Designing a minibinder against arsenate reductase

The surface this binder covers lies mostly near the C-terminal end of arsenate reductase from Litorivicinus lipolyticus. It takes in the edge of a sheet, nonpolar side chains from neighbouring helices, and a loop bearing two aspartates.

Target sequence: MERTGMKVYGIPNCDTVARARKYLNGRGVTYQFCDLRGEPGIDAETIARAYQVLGAATFNTRSPSWRSLDSAQQTALKEGRDFSAAVATPTVLKRPLVFADDQILNGFNAKVWDPLFTAH

The 92-residue binder meets this surface with two helices joined by a short loop.

Starting binder sequence: GEEEEEEELEREERILRRMERRLRRMERIFRRMAQLFIRILQFLVENGLEDEPSMRFARYMARIFQRLRRFLRRIRRFLRRRRERLEERRRQ

Folding the sequences together gives this model.
Amino acid sequence: MERTGMKVYGIPNCDTVARARKYLNGRGVTYQFCDLRGEPGIDAETIARAYQVLGAATFNTRSPSWRSLDSAQQTALKEGRDFSAAVATPTVLKRPLVFADDQILNGFNAKVWDPLFTAH
Amino acid sequence: GEEEEEEELEREERILRRMERRLRRMERIFRRMAQLFIRILQFLVENGLEDEPSMRFARYMARIFQRLRRFLRRIRRFLRRRRERLEERRRQ
Repeated sequence: MERTGMKVYGIPNCDTVARARKYLNGRGVTYQFCDLRGEPGIDAETIARAYQVLGAATFNTRSPSWRSLDSAQQTALKEGRDFSAAVATPTVLKRPLVFADDQILNGFNAKVWDPLFTAH
Repeated sequence: GEEEEEEELEREERILRRMERRLRRMERIFRRMAQLFIRILQFLVENGLEDEPSMRFARYMARIFQRLRRFLRRIRRFLRRRRERLEERRRQ
């Protein structure tokens, strides 16, 4: 199976990210893993592309990282006006964040992922 | 002659460009539809609403629109390759 240009953003020791990578590896899917805390991490333009599709679901609003943001930062992220807080604190992003072909999804559930990665 | 052949190649290129634009628009529509049903699947899972009929329907719809978009993309790529060959011929 060929998935040229697929990117998976996450944190290597995150359980959900590990399950997603196991799923992809088990299906022979080629992807680039991008560490959210690496150099470079994730930029505002990439977050904006995710937001255009996912809206506020781009963010994990139940996380400690989200709660550490002030209300102006939270509102700016939810409304898609300014992603700088998520660039500075990328753990507010729901993980993994996946760009597969021109589809965008986040989190991992095999039932959600199956339409993208099975040839039926 | 040569001038008439050049004009015909230019006309064919214009027709192919128009067809490619129409196919890109349709591809975008189907992409958005597939993405919509993927988001519905995510919503159902995140909110514990994973009843089998709803999950099956959303997965089916996502797959159908994704297959339609991929089919249109193959046609568009075929037309693009044909247009590129015409452009190469004109440069000689």

All structures and binding effects described here are predicted by computation, with no input from experiment. Each design makes one or two replacements in the baseline, meaning the best binder so far, and is compared with it.

Design 1. What does R31Q, in the binder's first helix, do? Prediction: the calculation has no real preference, and Arg31 stays. Arginine rests against the target's Asp102. Glutamine keeps that contact and adds a hydrogen bond to the Asp102 backbone, so a neutral polar side chain appears to serve as well as a positive one here.

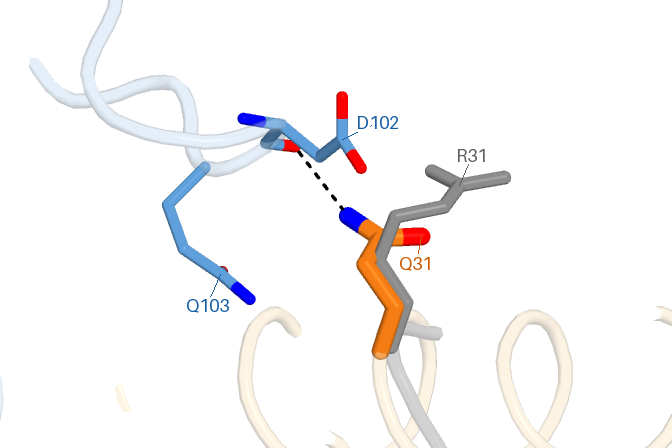
R31Q beside the target's Asp102 and Gln103, with the old side chain in gray, the new one in orange and target residues in blue. Each close-up shows one of several predicted models, with close polar atoms joined by dashes; the discussion ignores those that don't recur across predictions.

Design 2. How does L41V, further along the first helix, fare? Prediction: it comes out about level and is not kept. The binder's Leu41 lies against the target's Val112 and Pro115, whereas the shorter valine reaches only Val112. The binder's Ile38 picks up contact with Pro115, which may make up the difference.

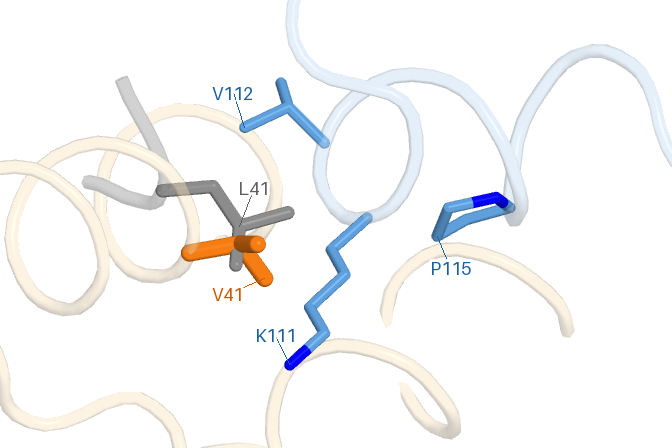
L41V with the target's Lys111, Val112 and Pro115.

Design 3. What follows from R69V in the second helix? Prediction: little changes, and the baseline stands. Arg69 forms salt bridges with the target's Asp101 and Asp102, while valine makes no lasting contact. The binder's Arg70 gains a hydrogen bond to the backbone of the target's Leu116. Either that compensates, or the bridges are worth little, as is common for charge pairs exposed to water.

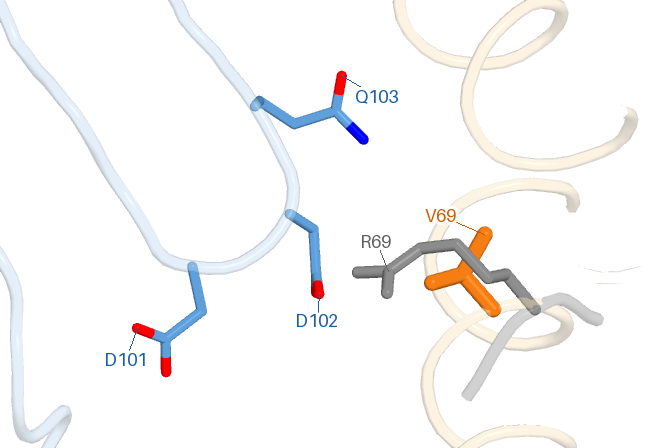
R69V with the target's Asp101, Asp102 and Gln103.

Design 4. How does the calculation treat R63Y, also in the second helix? Prediction: the replacement is favored and enters the baseline. Arg63 only grazes the target's Asp114, Pro115, Thr118 and His120, and tyrosine grazes the last three. A less flexible, uncharged ring might suit this edge of the site, but the contacts do not explain the gain.

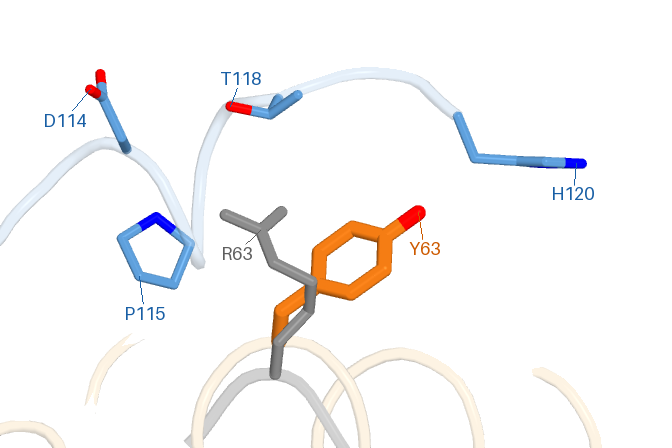
R63Y with the target's Asp114, Pro115, Thr118 and His120.

Design 5. What is the effect of R39N/Q42M in the first helix? Prediction: the calculation favors the pair, and both are carried forward. In this baseline Arg39 only brushes the target's Val53 and Leu54, whereas asparagine makes a hydrogen bond to the Val53 backbone. Gln42 bonds to the backbone of the target's Asn106 and leans on Val112; methionine instead settles against Leu105. The binder's Glu50 also trades a salt bridge with the target's Lys111 for a hydrogen bond to Asn109. A short hydrogen-bonding group and a flexible nonpolar one plausibly suit their partners, but neither replacement can be credited alone.

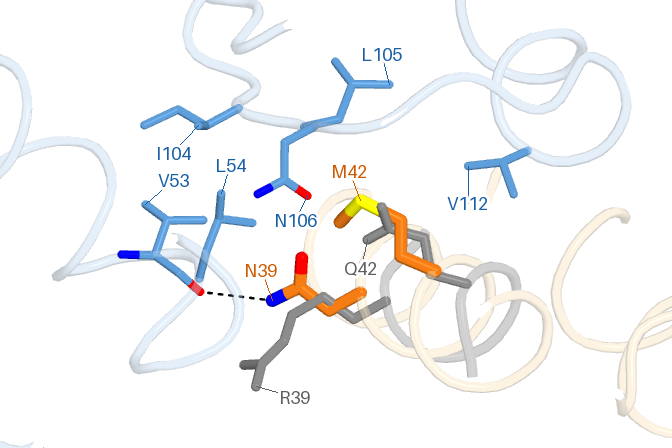
R39N/Q42M with the target's Val53, Leu54, Ile104, Leu105, Asn106 and Val112.

Design 6. Where does Q35N/N39T, on adjacent turns of the first helix, lead? Prediction: this design is disfavored and set aside. The binder's Gln35 touches the target's Val53 and bonds to the Ile104 backbone, while the shorter asparagine rests on Gln103 instead. Thr39 loses the bond to the Val53 backbone and merely skims Gln103. In the second helix, Gln66 loses a hydrogen bond to the target's Gln103, and Arg69 loses some of its hold on Asp101. The combined losses may matter, as may threonine's poor fit in helices, but the causes cannot be separated.

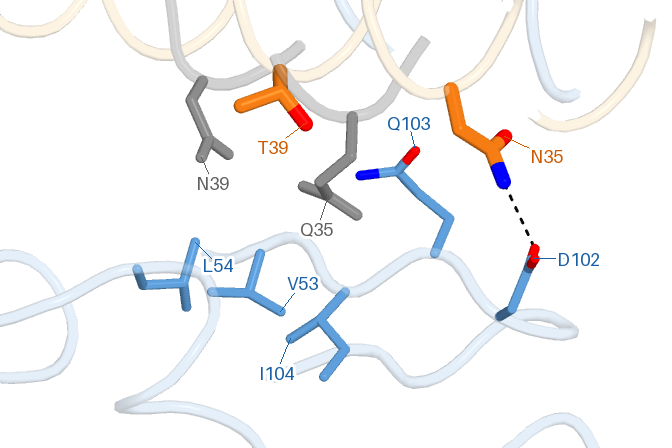
Q35N/N39T with the target's Val53, Leu54, Asp102, Gln103 and Ile104.

Design 7. And what of Q35G/E46Q in the same helix? Prediction: it is neither favored nor disfavored, so the baseline is unchanged. Glycine gives up the contacts of Gln35 with the target's Val53 and Ile104, and Gln46 loses the salt bridge of Glu46 with the target's Lys94. Among other rearrangements, the binder's Asn39 moves its hydrogen bond from Val53 to Gln103, Met42 gains contact with Leu54, and Arg31 forms a salt bridge with Asp102. These may compensate. Losing the Gln35 contacts is therefore unlikely to be the whole explanation for design 6.

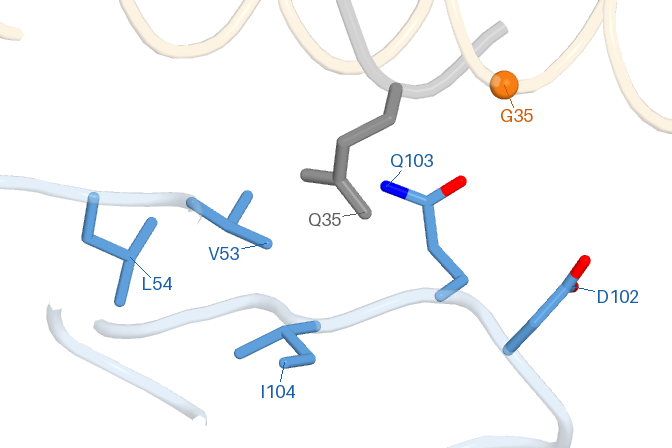
Q35G with the target's Val53, Leu54, Asp102, Gln103 and Ile104.

Design 8. Does R24Y, earlier in the first helix, make a difference? Prediction: hardly any, and it is not adopted. Neither side chain keeps contact with the target. The binder's Arg77 comes near the target's Arg3, bringing like charges together, but with no evident net cost.

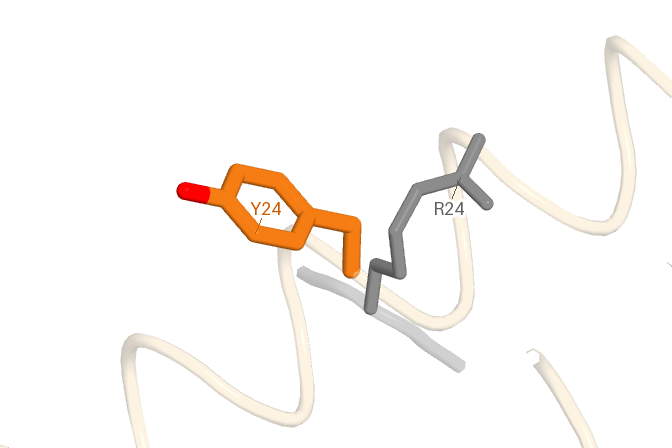
R24Y, with no target residue near enough to be drawn.

Design 9. What happens with E46D/R69H, one replacement in each helix? Prediction: the calculation rates it much like the baseline, which stays. Aspartate, though shorter than glutamate, preserves the salt bridge to the target's Lys94. Histidine exchanges the bridges of Arg69 with the target's Asp101 and Asp102 for a hydrogen bond and close contact with Asp102. Elsewhere the binder's Gln35 gains a backbone hydrogen bond with Gln103, while Ala62 leaves Pro115 and Arg70 leaves the Leu116 backbone. As in design 3, arginine seems dispensable at position 69.

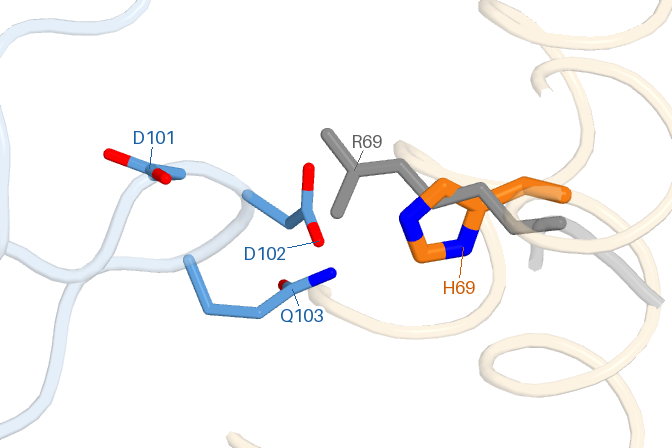
R69H with the target's Asp101, Asp102 and Gln103.

Design 10. How does E52N/Y60F, in the connecting loop and second helix, compare? Prediction: the result is essentially a tie, and neither is kept. These binder positions have no persistent target contact before or after, which fits the indifference to removing a charge from one and a hydroxyl from the other.

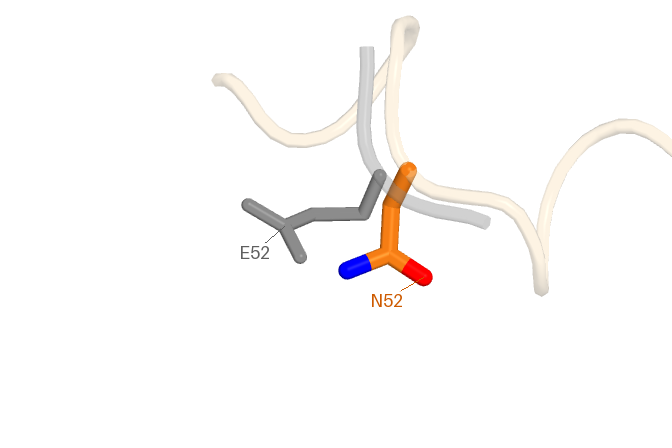
E52N, with no target residue within drawing range.

Design 11. What does the calculation make of Q66N in the second helix? Prediction: it finds no clear difference, and Gln66 remains. Glutamine bonds to the target's Gln103 and lies against Leu116. Asparagine, one carbon shorter, keeps only the Leu116 contact, suggesting that this hydrogen bond contributes little by itself.

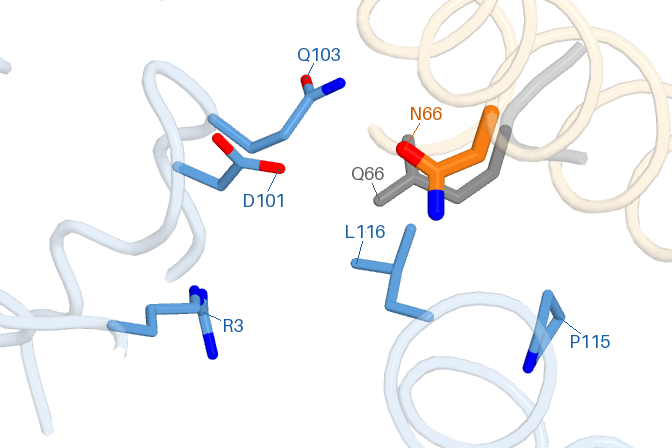
Q66N with the target's Arg3, Asp101, Gln103, Pro115 and Leu116.

Design 12. What comes of I38P in the first helix? Prediction: the replacement is strongly disfavored and is discarded. The binder's Ile38 fits against the target's Gln103 and Leu116, but with proline the calculation cannot place the binder reliably, so no new contacts can be described. Proline lacks the backbone NH that a helix needs for hydrogen bonding, and probably distorts the helix as well as removing isoleucine's packing. This design cannot distinguish the two effects.

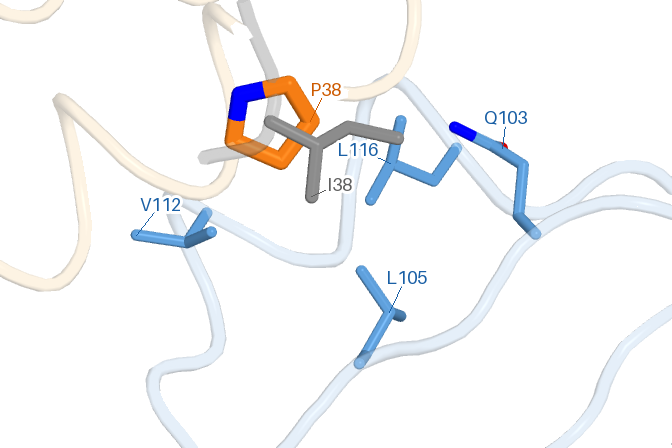
I38P with the target's Gln103, Leu105, Val112 and Leu116.

Design 13. How does L41M, in the first helix, turn out? Prediction: methionine is favored and joins the baseline. By this stage the binder's Leu41 contacts only the target's Val112, while methionine spans both Val112 and Pro115. The binder's Glu50 also comes to rest on the target's Lys111, although Ala62, Gln66 and Arg70 lose contacts with Pro115, Gln103 and Leu116 respectively. A longer, flexible side chain probably covers this nonpolar patch better. Since valine was tolerated in design 2, that reach looks like a bonus more than a requirement.

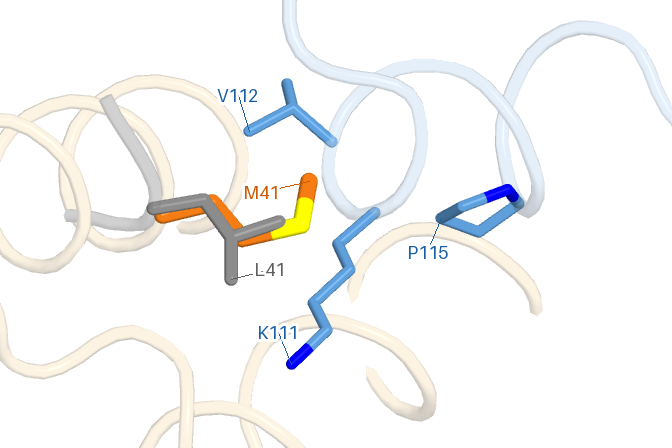
L41M with the target's Lys111, Val112 and Pro115.

Design 14. What about R67Q in the second helix? Prediction: the calculation is indifferent, and Arg67 is retained. Arginine just brushes the target's Ala119, and glutamine has no stable partner. New hydrogen bonds from the binder's Tyr63 to the target's His120, and from Gln66 to Gln103, bring no overall advantage.

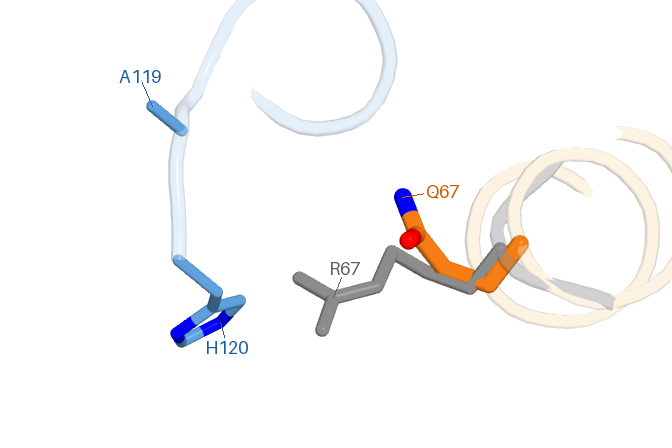
R67Q with the target's Ala119 and His120.

Design 15. What results from R59Q/Q66N, both in the second helix? Prediction: the pair is favored by the calculation, making this the new baseline. Gln59 keeps arginine's hydrogen bond to the backbone of the target's Lys111 and its contact with Pro115, but no longer lies against Lys111. Asn66 bonds to the target's Gln103, where Gln66 had rested on Leu116, and the binder's Met42 gains contact with Val112. Removing a positive charge beside a lysine could relieve repulsion. Q66N alone was neutral in design 11, which points toward R59Q, but the baseline has changed since then and the credit remains uncertain.

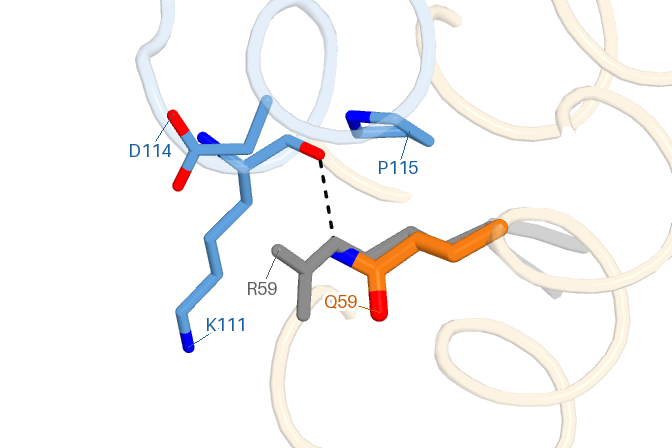
R59Q with the target's Lys111, Asp114 and Pro115.

Design 16. How is E10Q/R56E, with one replacement in each helix, received? Prediction: the calculation disfavors it, and the baseline holds. Neither position has a lasting target contact in either form. The binder's Arg70 loses a salt bridge with the target's Asp101, while Tyr63 gains contact with His120. Altered charge interactions within the binder could be involved, but the contacts give no clear explanation.

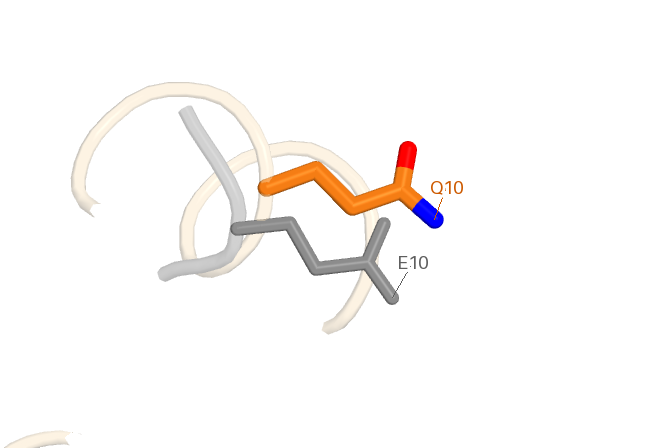
E10Q, with the old binder laid onto the new pose and no target residue close enough to be drawn.

Design 17. What does A34L/D51N, in the first helix and the loop, bring? Prediction: it is disfavored, and both replacements are dropped. The binder's Ala34 scarcely reaches the target's Gln103, whereas leucine presses against it. Asn51 loses the salt bridge of Asp51 with the target's Lys111. The binder shifts: Val45 gains contact with Lys111 and Val112, and Gln35 gains a backbone hydrogen bond with Gln103, but Met55 leaves Val112, and Gln59 and Asn66 lose their hydrogen bonds. Added bulk, lost charge or both could be responsible.

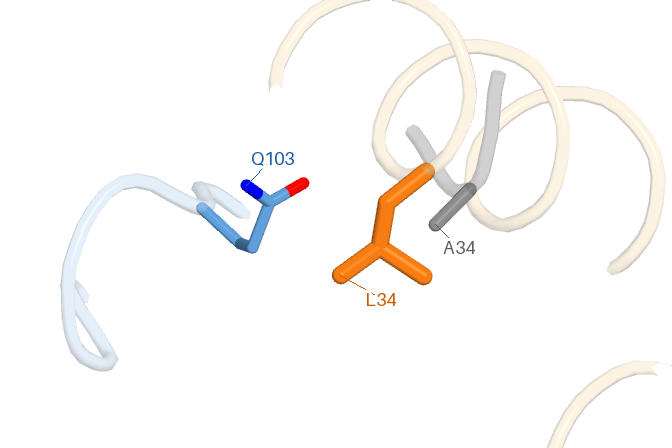
A34L beside the target's Gln103.

Design 18. How does A34L/R73Q, with a replacement in each helix, perform? Prediction: the calculation disfavors this pair, leaving the baseline in place. Leu34 again presses on the target's Gln103, and Gln73 loses the salt bridge of Arg73 with Asp101. The binder shifts with the same gains as in design 17, while Met41 leaves Pro115, Met55 leaves Val112 and Asp51 parts from Lys111. The similar shifts suggest that leucine crowds the interface, although A34L is never tested alone and both designs also lose a salt bridge.

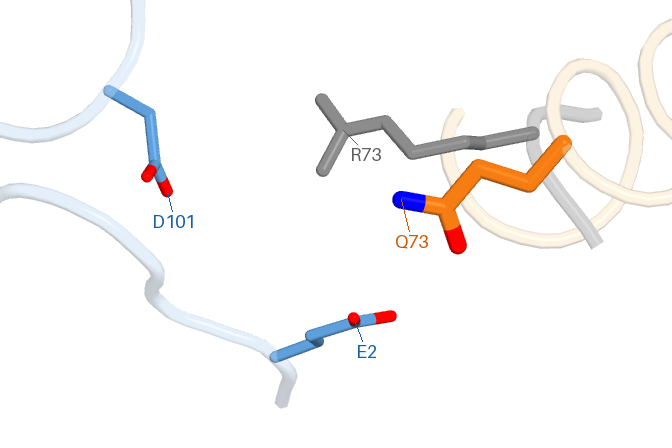
R73Q with the target's Glu2 and Asp101.

The best binder overall is design 15, which carries R39N/L41M/Q42M/R59Q/R63Y/Q66N. The calculation strongly favors it over the starting binder and models its interface with confidence.

Final binder sequence: GEEEEEEELEREERILRRMERRLRRMERIFRRMAQLFINIMMFLVENGLEDEPSMRFAQYMAYIFNRLRRFLRRIRRFLRRRRERLEERRRQ

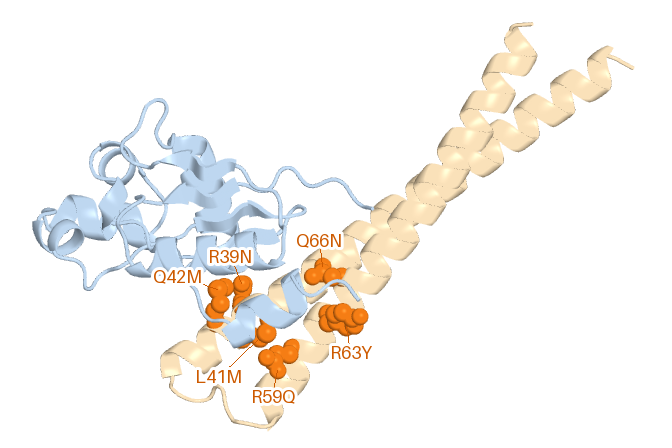
The final complex, with the target in pale blue, the binder in pale orange and side chains that differ from the start as orange spheres.

What does this target want from a binder? The predictions favor nonpolar side chains over its Leu105, Val112, Pro115 and Leu116, supplied by the binder's Ile38, Met41, Met42 and Met55. Of these, methionine at 41 has the most direct support. Around that core, the favored binder uses neutral amides: Gln35, Asn39 and Gln59 bond to the target backbone at Ile104, Val53 and Lys111, and Asn66 bonds to Gln103. Tyrosine is preferred to arginine at binder position 63, for reasons that remain unclear.

At the rim, the binder's Asp51 pairs with the target's Lys111, and Arg69, Arg70 and Arg73 pair with Asp101. The predictions tolerate other residues at binder positions 31, 46, 67 and 69, while the charges at 51 and 73 are more prudently kept. They argue most strongly against proline at 38 and, less certainly, against bulk at 34. They also disfavor Q35N/N39T and E10Q/R56E, the latter a reminder that positions without target contacts are not always free to change.